User: The target is the flagellar protein FliS from Caulobacterales.

Target sequence: MTTTNARAFGAYAAARNLNQNPRDVLAAVHEELYRAIASAKSAHEAGALDQMCRHAARATQILMVLSTSLDFSSAGPDGAMLRRFYRSLLETITEASRRSIISPSYQKSLDLLQPFCKCLRGKE

Starting nanobody sequence: QVQLVESGGGLVQVGGSLRLSCVVSGSSSSLIIMGWYRQAPGKRREMVADILANGDTDYAGSVKGRFTISRDNAKKTSYLQMNNVKPEDTGVYYCRLWEFGSYWGQGTQVTVSS

Modelled complex:
């Protein structure tokens, strides 16, 4: 594994599925990111700000690790774009979580992330 | 099958303005990041600006304050408004679409003359 994030999730995937490859681990990580953002959105809508902060913190932790730990130089010619994508999500969620009222940015982030999750699972 | 077509290039005088357009056709569905790159003679292709589907933008330092990228998702189009152009802005401008892989246009020439 060429990244700390990939190594950490490799052990997790092995425990859950026994034969996981790195792509399935990355798919699971991105699905967890999606769930964290969706949960932060739902908690924010409900006015449950402590829960929103916990979910947003989880999302930003995942994004921080993805932004800094992946070897974008070995991701081919698209590495810079992938880093740009993660950085944009990180900035967006951080700003949205600091507002007192719900931001449309949560749903926009989920809409951006959904095709990526599908692509990692080989489903488009 | 995804195709990108640039338009709007040409000759422009120093200090002038020019607007480039890039239309995406084919079966692209997400339009995650649309961008503009340029290549001057004898130089490597460099990023000029990009814009995500959520509206977040980024610019090369050399064009900040002079160029503006925008997008119209309904028309599957990105625009690069080039104001106060300089001789160093001369080059071939390529549009890029990134959706977990890159598609590139064929390029449009921009020439800044004094």
């Amino acid at each position: 594994m060429t990244t700390t994030n990939a190594r950490a999730f490799g052990a997790y995937a092995a425990a859950r599925n026994l034969n996981q490859n790195p792509r399935d681990v990355l798919a699971a990580v991105h699905e967890e990111l999606y769930r964290a953002i969706a949960s932060a959105k739902s908690a924010h809508e409900a006015g449950a700000l402590d829960q929103m902060c916990r979910h947003a913190a989880r999302a930003t932790q995942i994004l921080m690790v993805l932004s800094t730990s992946l070897d974008f130089s070995s991701a081919g010619p698209d590495g810079a774009m992938l880093r740009r994508f993660y950085r944009s999500l990180l900035e967006t969620i951080t700003e949205a979580s600091r507002r007192s009222i719900i931001s449309p940015s949560y749903q926009k982030s989920l809409d951006l992330l959904q095709p990526f999750c599908k692509c990692l699972r080989g489903k488009e | 099958q995804v195709q990108l077509v640039e338009s709007g290039g040409g000759l422009v005088q120093v200090g002038g303005s020019l607007r480039l357009s890039c239309v995406v056709s084919g079966s692209s569905s997400s339009l995650i990041i649309m961008g503009w790159y340029r290549q001057a003679p004898g130089k490597r292709r460099e990023m000029v600006a990009d814009i995500l589907a959520n509206g977040d933008t980024d610019y090369a330092g050399s064009v900040k304050g002079r160029f503006t990228i925008s997008r119209d998702n309904a028309k599957k189009t990105s625009y690069l408004q080039m104001n106060n152009v300089k001789p160093e802005d001369t080059g071939v401008y390529y549009c890029r679409l990134w959706e977990f892989g890159s598609y590139w246009g064929q390029g449009t020439q921009v020439t800044v003359s004094s």

All structures and binding effects here are computed predictions, not measurements.

The first mutant changes the binder by S30->R, R96->G and F100->L. On the target, S30 touches P115, R96 meets M81 and forms a salt bridge with D78, and F100 rests against F116 and C119. Which binds more strongly, this mutant or the starting sequence?

Reply: The mutant appears stronger in the prediction and becomes the parent sequence. R30 and L100 keep their predecessors' contacts, while G96 has no lasting partner. The contacts don't reveal which change helps.

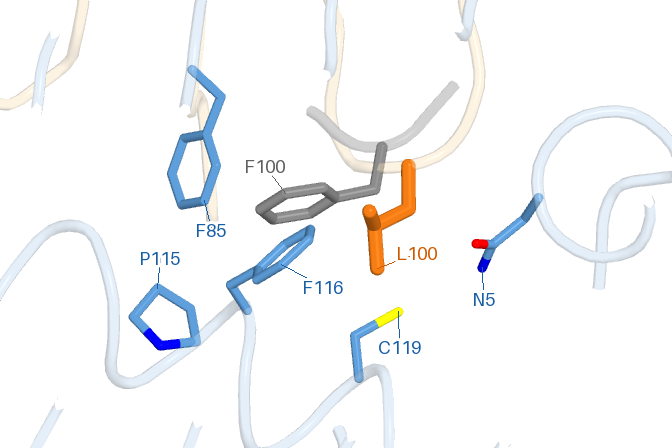
F100->L is shown with the old side chain gray, the new one orange, and target residues including F116 and C119 blue. Each close-up shows one of several predicted models, with close polar atoms joined by dashes; the text goes by what most predictions agree on, which may be fewer bonds.

User: Binder D58 pairs with target R87, and L100 touches target F116 and C119. With D58->E and L100->K, is binding tighter or looser?

Reply: Far looser, by prediction, so the parent sequence stays. The mutant has no reliable placement on the target. Lysine probably suits that hydrophobic patch poorly, though D58->E may contribute.

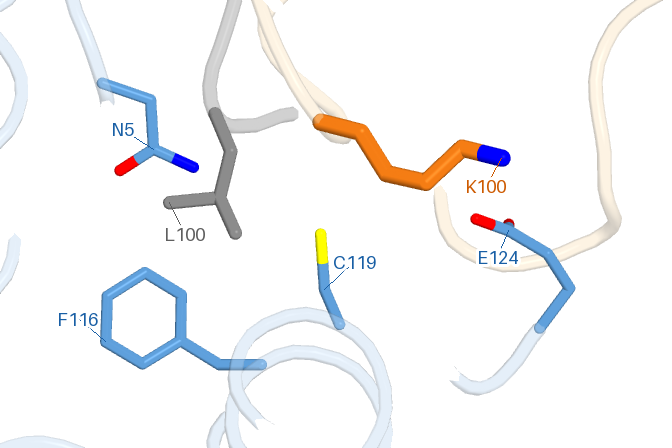
L100->K is overlaid on the parent's pose near target F116 and C119.

User: Binder G96 has no lasting contact. Would G96->R alter binding?

Reply: Yes, predicted binding is stronger, and the change is kept. R96 lies against target M81. Binder R30 gains a hydrogen bond to the target's K123 backbone and I32 reaches target P115, while S102 loses its hydrogen bond to target D78. Arginine's long side chain plausibly supplies packing that glycine cannot.

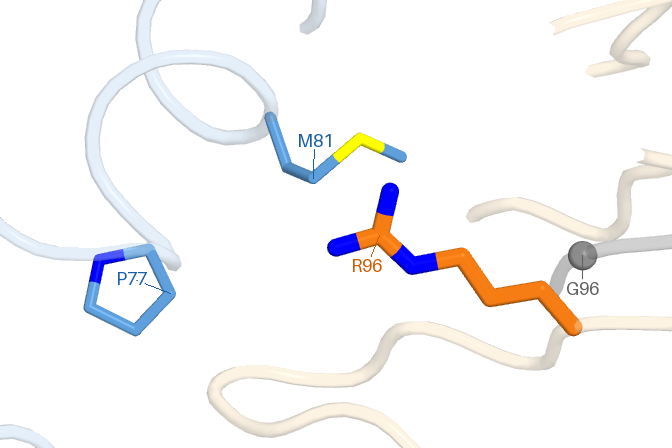
G96->R is shown beside target P77 and M81.

User: Binder L100 now sits against target F116, C119 and L120. Does L100->F gain or lose affinity?

Reply: It loses a great deal of predicted affinity, so leucine stays. F100 still meets F116 and C119 but misses L120. Binder R30 loses target C119 and K123, and I32 loses target F116. The larger, rigid ring may fit this patch less well and displace the neighboring loop.

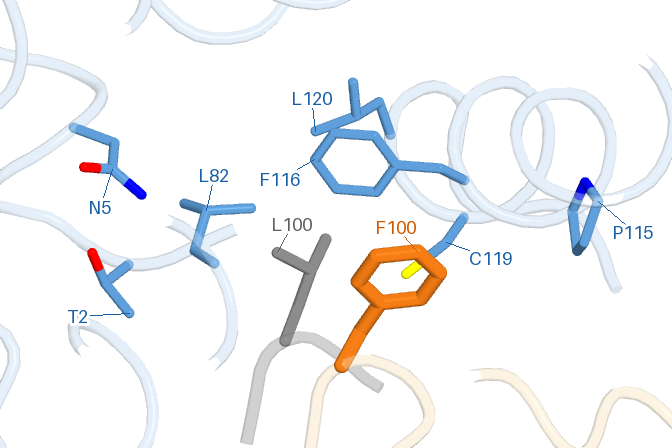
L100->F is shown among target F116, C119 and L120.

User: Binder D58 now only grazes target R84, as S102 does target D78. Are D58->F and S102->V together predicted to strengthen or weaken binding?

Reply: They are predicted to weaken it greatly and are dropped. No dependable complex emerges. Placing hydrophobic groups beside charged target residues may be costly, but the faint original contacts explain little.

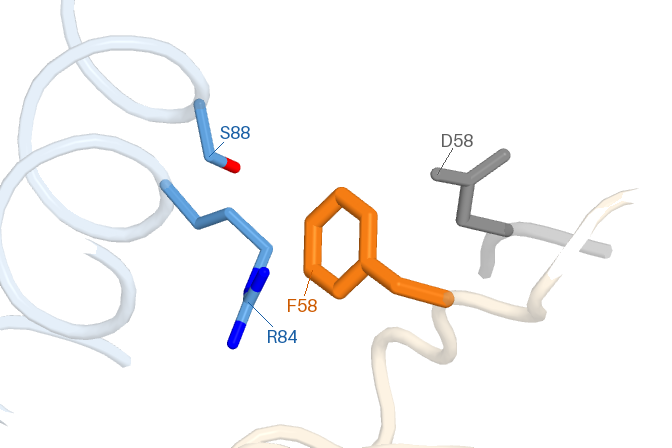
D58->F is shown near target R84 and S88.

User: Next come N54->D and D56->Y. Both original residues hydrogen-bond to target S88. N54 also touches target K108 and L112, while D56 forms a salt bridge with target R84 and lies near the like-charged E91. How does the mutant rank against the parent sequence?

Reply: The parent sequence is predicted to bind far more strongly and is retained. The mutant cannot be placed with confidence. Tyrosine removes the charge that pairs with R84, and aspartate lacks asparagine's hydrogen-bond donor, so the polar network may unravel.

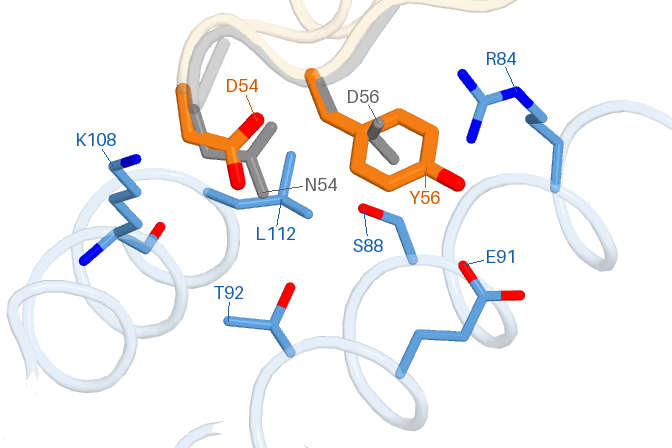
N54->D and D56->Y are overlaid on the parent's pose near target R84, S88, E91 and K108.

User: Binder S29 has no stable partner, and L100 contacts target F116, C119 and L120. Do S29->F and L100->F make binding tighter or looser?

Reply: Much looser in the model, and neither is kept. F29 finds no partner either. F100 retains leucine's contacts, but binder R30 loses its bond to target K123. Touching the same residues evidently need not mean fitting them equally well.

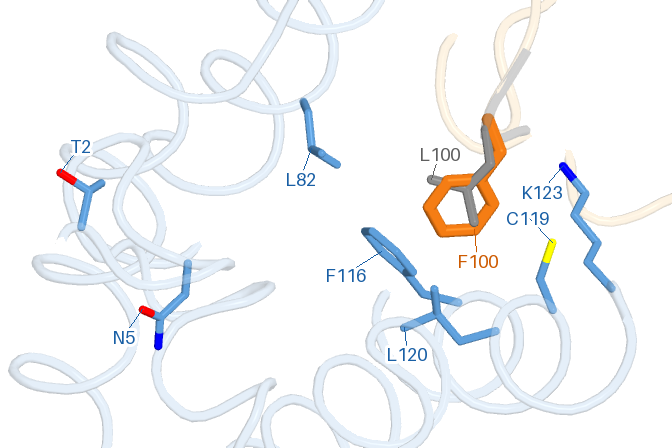
L100->F is shown with target F116, C119, L120 and K123.

User: Binder A53 touches target L112, and L100 occupies the patch around target F116. Would A53->I with L100->F bind any differently?

Reply: Yes, far more weakly as modelled, so the parent sequence stands. I53 still touches L112, while F100 trades target L120 for P115. Binder D58 gains a salt bridge with target R84, but R30 loses target C119 and K123, and I32 loses P115. L100->F is harmful alone and could account for the drop.

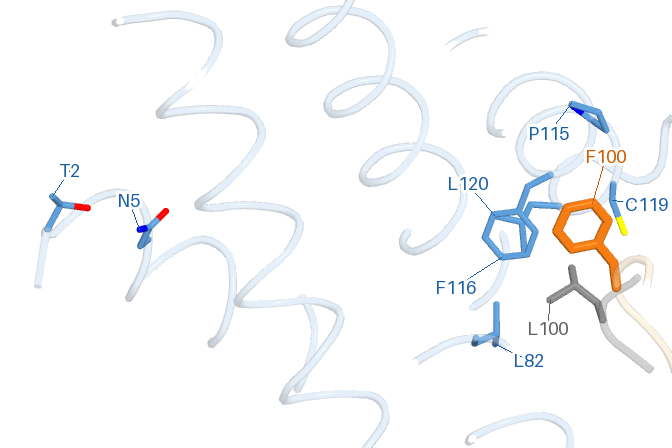
L100->F is shown beside target P115, F116, C119 and L120.

User: Binder S29 lacks a steady contact, while R30 touches target P115 and C119 and bonds to the K123 backbone. Does a mutant with S29->F and R30->P gain or lose affinity?

Reply: It loses predicted affinity heavily and is set aside. F29 now reaches target K118, C119, G122 and K123, and binder R96 and S102 both engage target D78. P30, however, keeps only P115. The added contacts seem unable to offset replacing a long hydrogen-bond donor with proline.

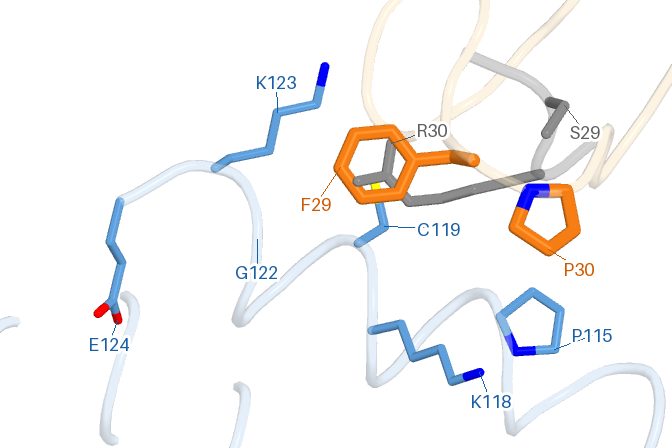
S29->F and R30->P are shown near target P115, K118, C119 and K123.

User: Consider S29->F, R30->P and A53->I together. S29 is unengaged, R30 meets target P115, C119 and K123, and A53 meets target L112. Is binding predicted to strengthen or weaken?

Reply: It is predicted to weaken sharply, leaving the parent sequence in place. There is no trustworthy pose to interpret, though proline is again a suspect.

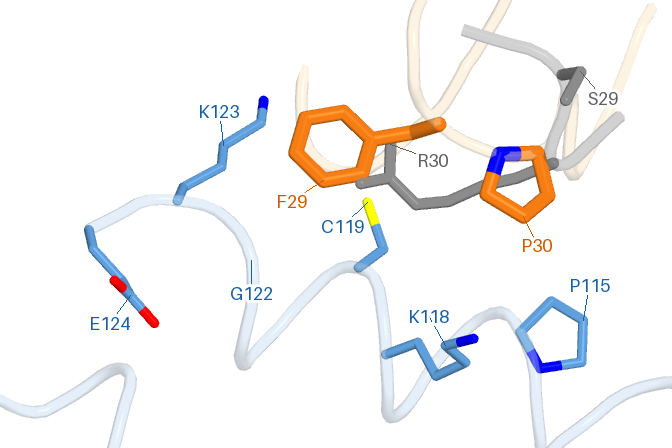
S29->F and R30->P are shown with target P115, C119, G122 and K123.

User: Take R30->P alone, replacing the arginine that reaches target P115, C119 and K123. Which binds more strongly, mutant or parent sequence?

Reply: The parent sequence, by a wide predicted margin, so R30 stays. P30 lies against target D111, L112 and P115, without the K123 bond. Binder I32 loses P115, although R96 and S102 gain bonds to target D78. Proline alone is enough for the loss, probably because it lacks arginine's reach and constrains the loop's backbone.

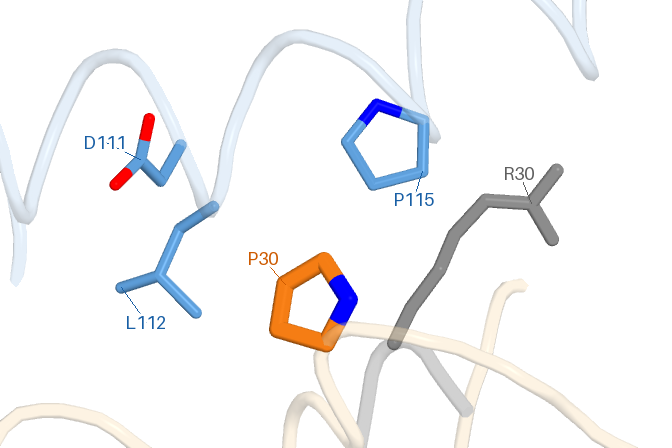
R30->P is shown near target D111, L112 and P115, with the parent overlaid on the mutant's pose.

User: Binder E99 brushes target C119, and L100 nestles against target F116, C119 and L120. With E99->S and L100->F, is binding tighter or looser?

Reply: Predicted binding is far looser, and the pair is discarded. S99 has no stable contact, and F100 shifts to target F85 and F116. Binder I33, R96 and W98 gain contacts, but R30 loses target C119 and I32 loses target P115 and F116. This resembles the disturbance from L100->F alone, so it says little about serine.

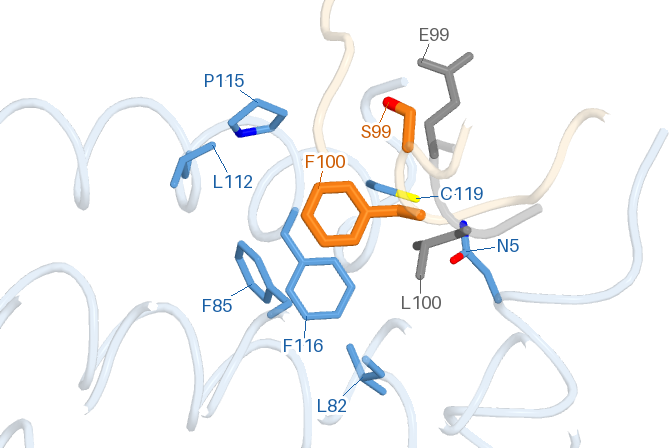
E99->S and L100->F are shown near target F85, F116 and C119.

User: Binder S27 skims target E124, while N54 bonds to target S88 and touches K108 and L112. Would S27->G with N54->L make a difference?

Reply: Yes, computed binding is weaker, so neither carries forward. G27 holds no contact, and L54 lies against target S88, L89, T92, K108 and L112. Binder R30 moves from target C119 and K123 to D111 and L112, I32 loses target P115, and R96 pairs with target D78. Leucine's broader packing may not repay the lost S88 hydrogen bond, though glycine could also loosen its loop.

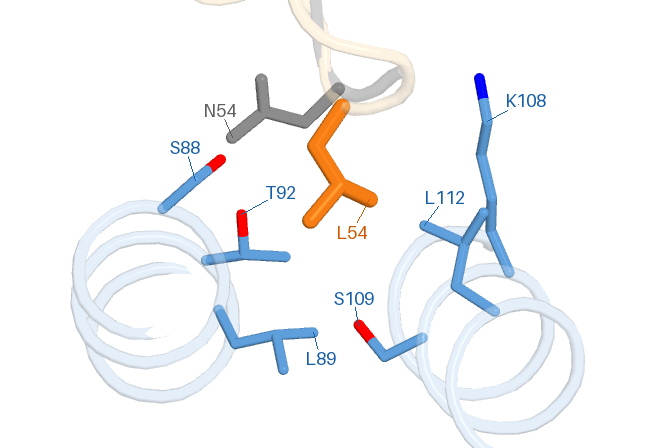
N54->L is shown near target S88, K108 and L112, with the parent overlaid on the mutant's pose.

User: Binder I33 rests on target M81, D58 grazes target R84, and L100 covers the target's F116 patch. Do I33->K, D58->Y and L100->F together gain or lose affinity?

Reply: They lose much of the predicted affinity and are not adopted. No convincing binding arrangement is found. L100->F is already unfavorable, and a charge beside hydrophobic M81 may add to the cost.

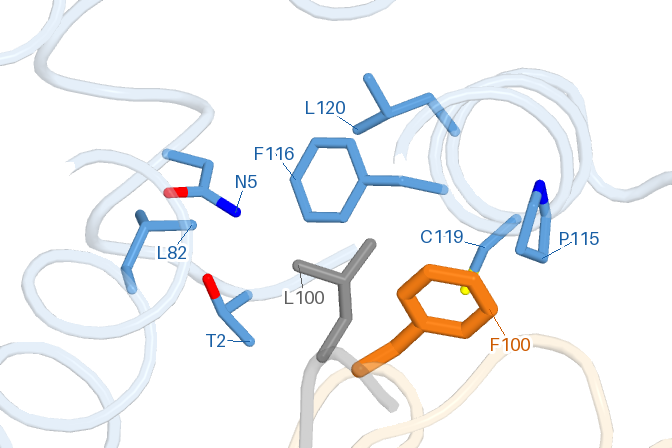
L100->F is overlaid on the parent's pose beside target F116, C119 and L120.

User: Binder I32 contacts target F85, P115 and F116. Is I32->L predicted to strengthen or weaken binding?

Reply: It is predicted to weaken it greatly, so isoleucine remains. L32 keeps P115 but loses both aromatic partners. Hydrogen bonds from binder R30 to target K123 and from binder N54 to target S88 also disappear. Leucine is the same size but branches farther from the backbone, suggesting that shape matters here.

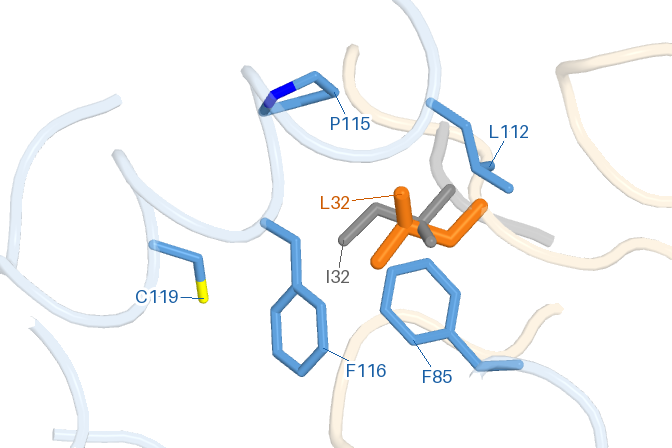
I32->L is shown among target F85, P115 and F116.

User: Binder T57 lightly touches target R84, and R96 lies on target M81. How does T57->S with R96->W rank against the parent sequence?

Reply: The parent sequence is expected to bind far more strongly and is kept. The mutant's position on the target is uncertain. Tryptophan may be too bulky where flexible arginine fits, but its effect cannot be separated from that of T57->S.

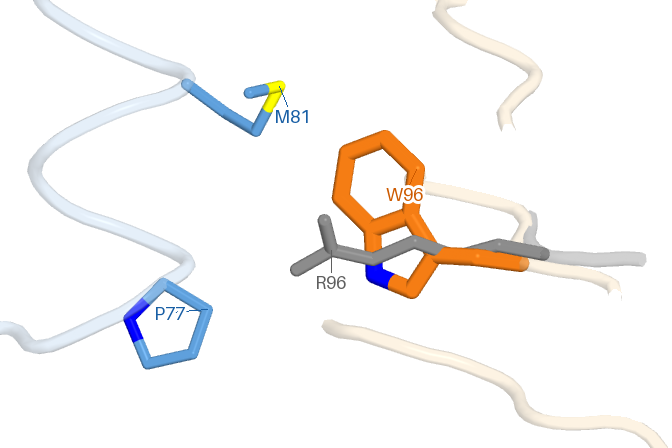
R96->W is shown beside target P77 and M81.

User: Binder A53 contacts target L112, and E99 only brushes target C119. Do A53->I and E99->S make binding tighter or looser?

Reply: Tighter, according to the prediction, and both are kept. I53 spans target L112 and P115, while S99 still just brushes C119. Binder R30 gains a hydrogen bond to the target's E124 backbone, N54 switches its bond from target S88 to the K108 backbone, and S102 bonds to target D78. Isoleucine may cover the hydrophobic surface more fully, although neither change is tested alone. Their earlier poor showings probably reflect the accompanying L100->F or R30->P.

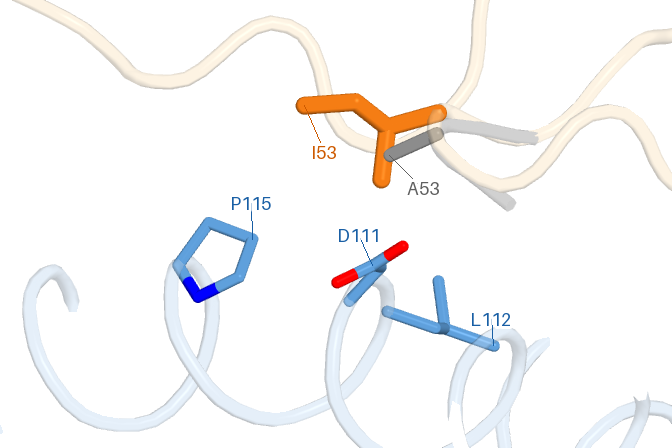
A53->I is shown near target D111, L112 and P115.

User: Which design is best overall, and what does this target want from a binder?

Reply: The best carries S30->R, A53->I, E99->S and F100->L. It is predicted to bind far better than the starting sequence, with a confidently modelled interface.

Final sequence: QVQLVESGGGLVQVGGSLRLSCVVSGSSSRLIIMGWYRQAPGKRREMVADILINGDTDYAGSVKGRFTISRDNAKKTSYLQMNNVKPEDTGVYYCRLWSLGSYWGQGTQVTVSS

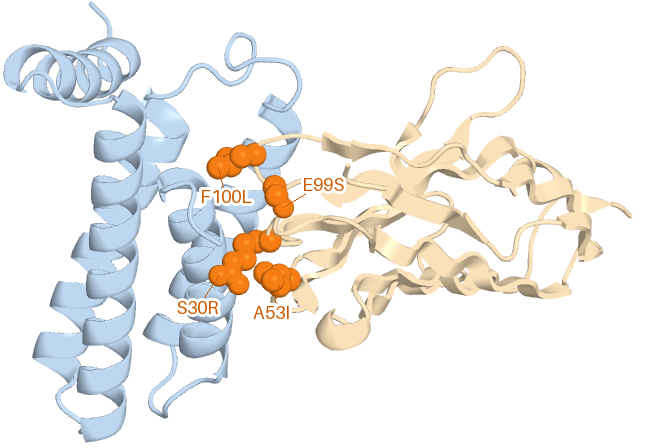
The final complex is shown with the target pale blue, the binder pale orange, and side chains that differ from the start as orange spheres.

The predictions favor closely fitted hydrophobic side chains: binder L100 against target F116, C119 and L120, binder I32 against target F85 and F116, and probably binder I53 against target L112 and P115. Binder I33 and W98 cover target M81, with W98 also reaching target L82 and F116, though neither is varied alone.

Around this core, they favor long arginine side chains at binder position 30, reaching along target P115 and C119 to the E124 backbone, and at position 96, beside target M81 and D78. Polar residues complete the site: binder D50 and D58 pair with target R84 and R87, while binder N54, D56 and S102 hydrogen-bond to target K108, S88 and D78, respectively. Their individual importance is less certain.

The clearest things to avoid in the binder are phenylalanine at 100, proline at 30 and leucine at 32. Combined changes also argue, more tentatively, against lysine on the hydrophobic patches, tryptophan at 96, and hydrophobic replacements for the polar residues at the rim.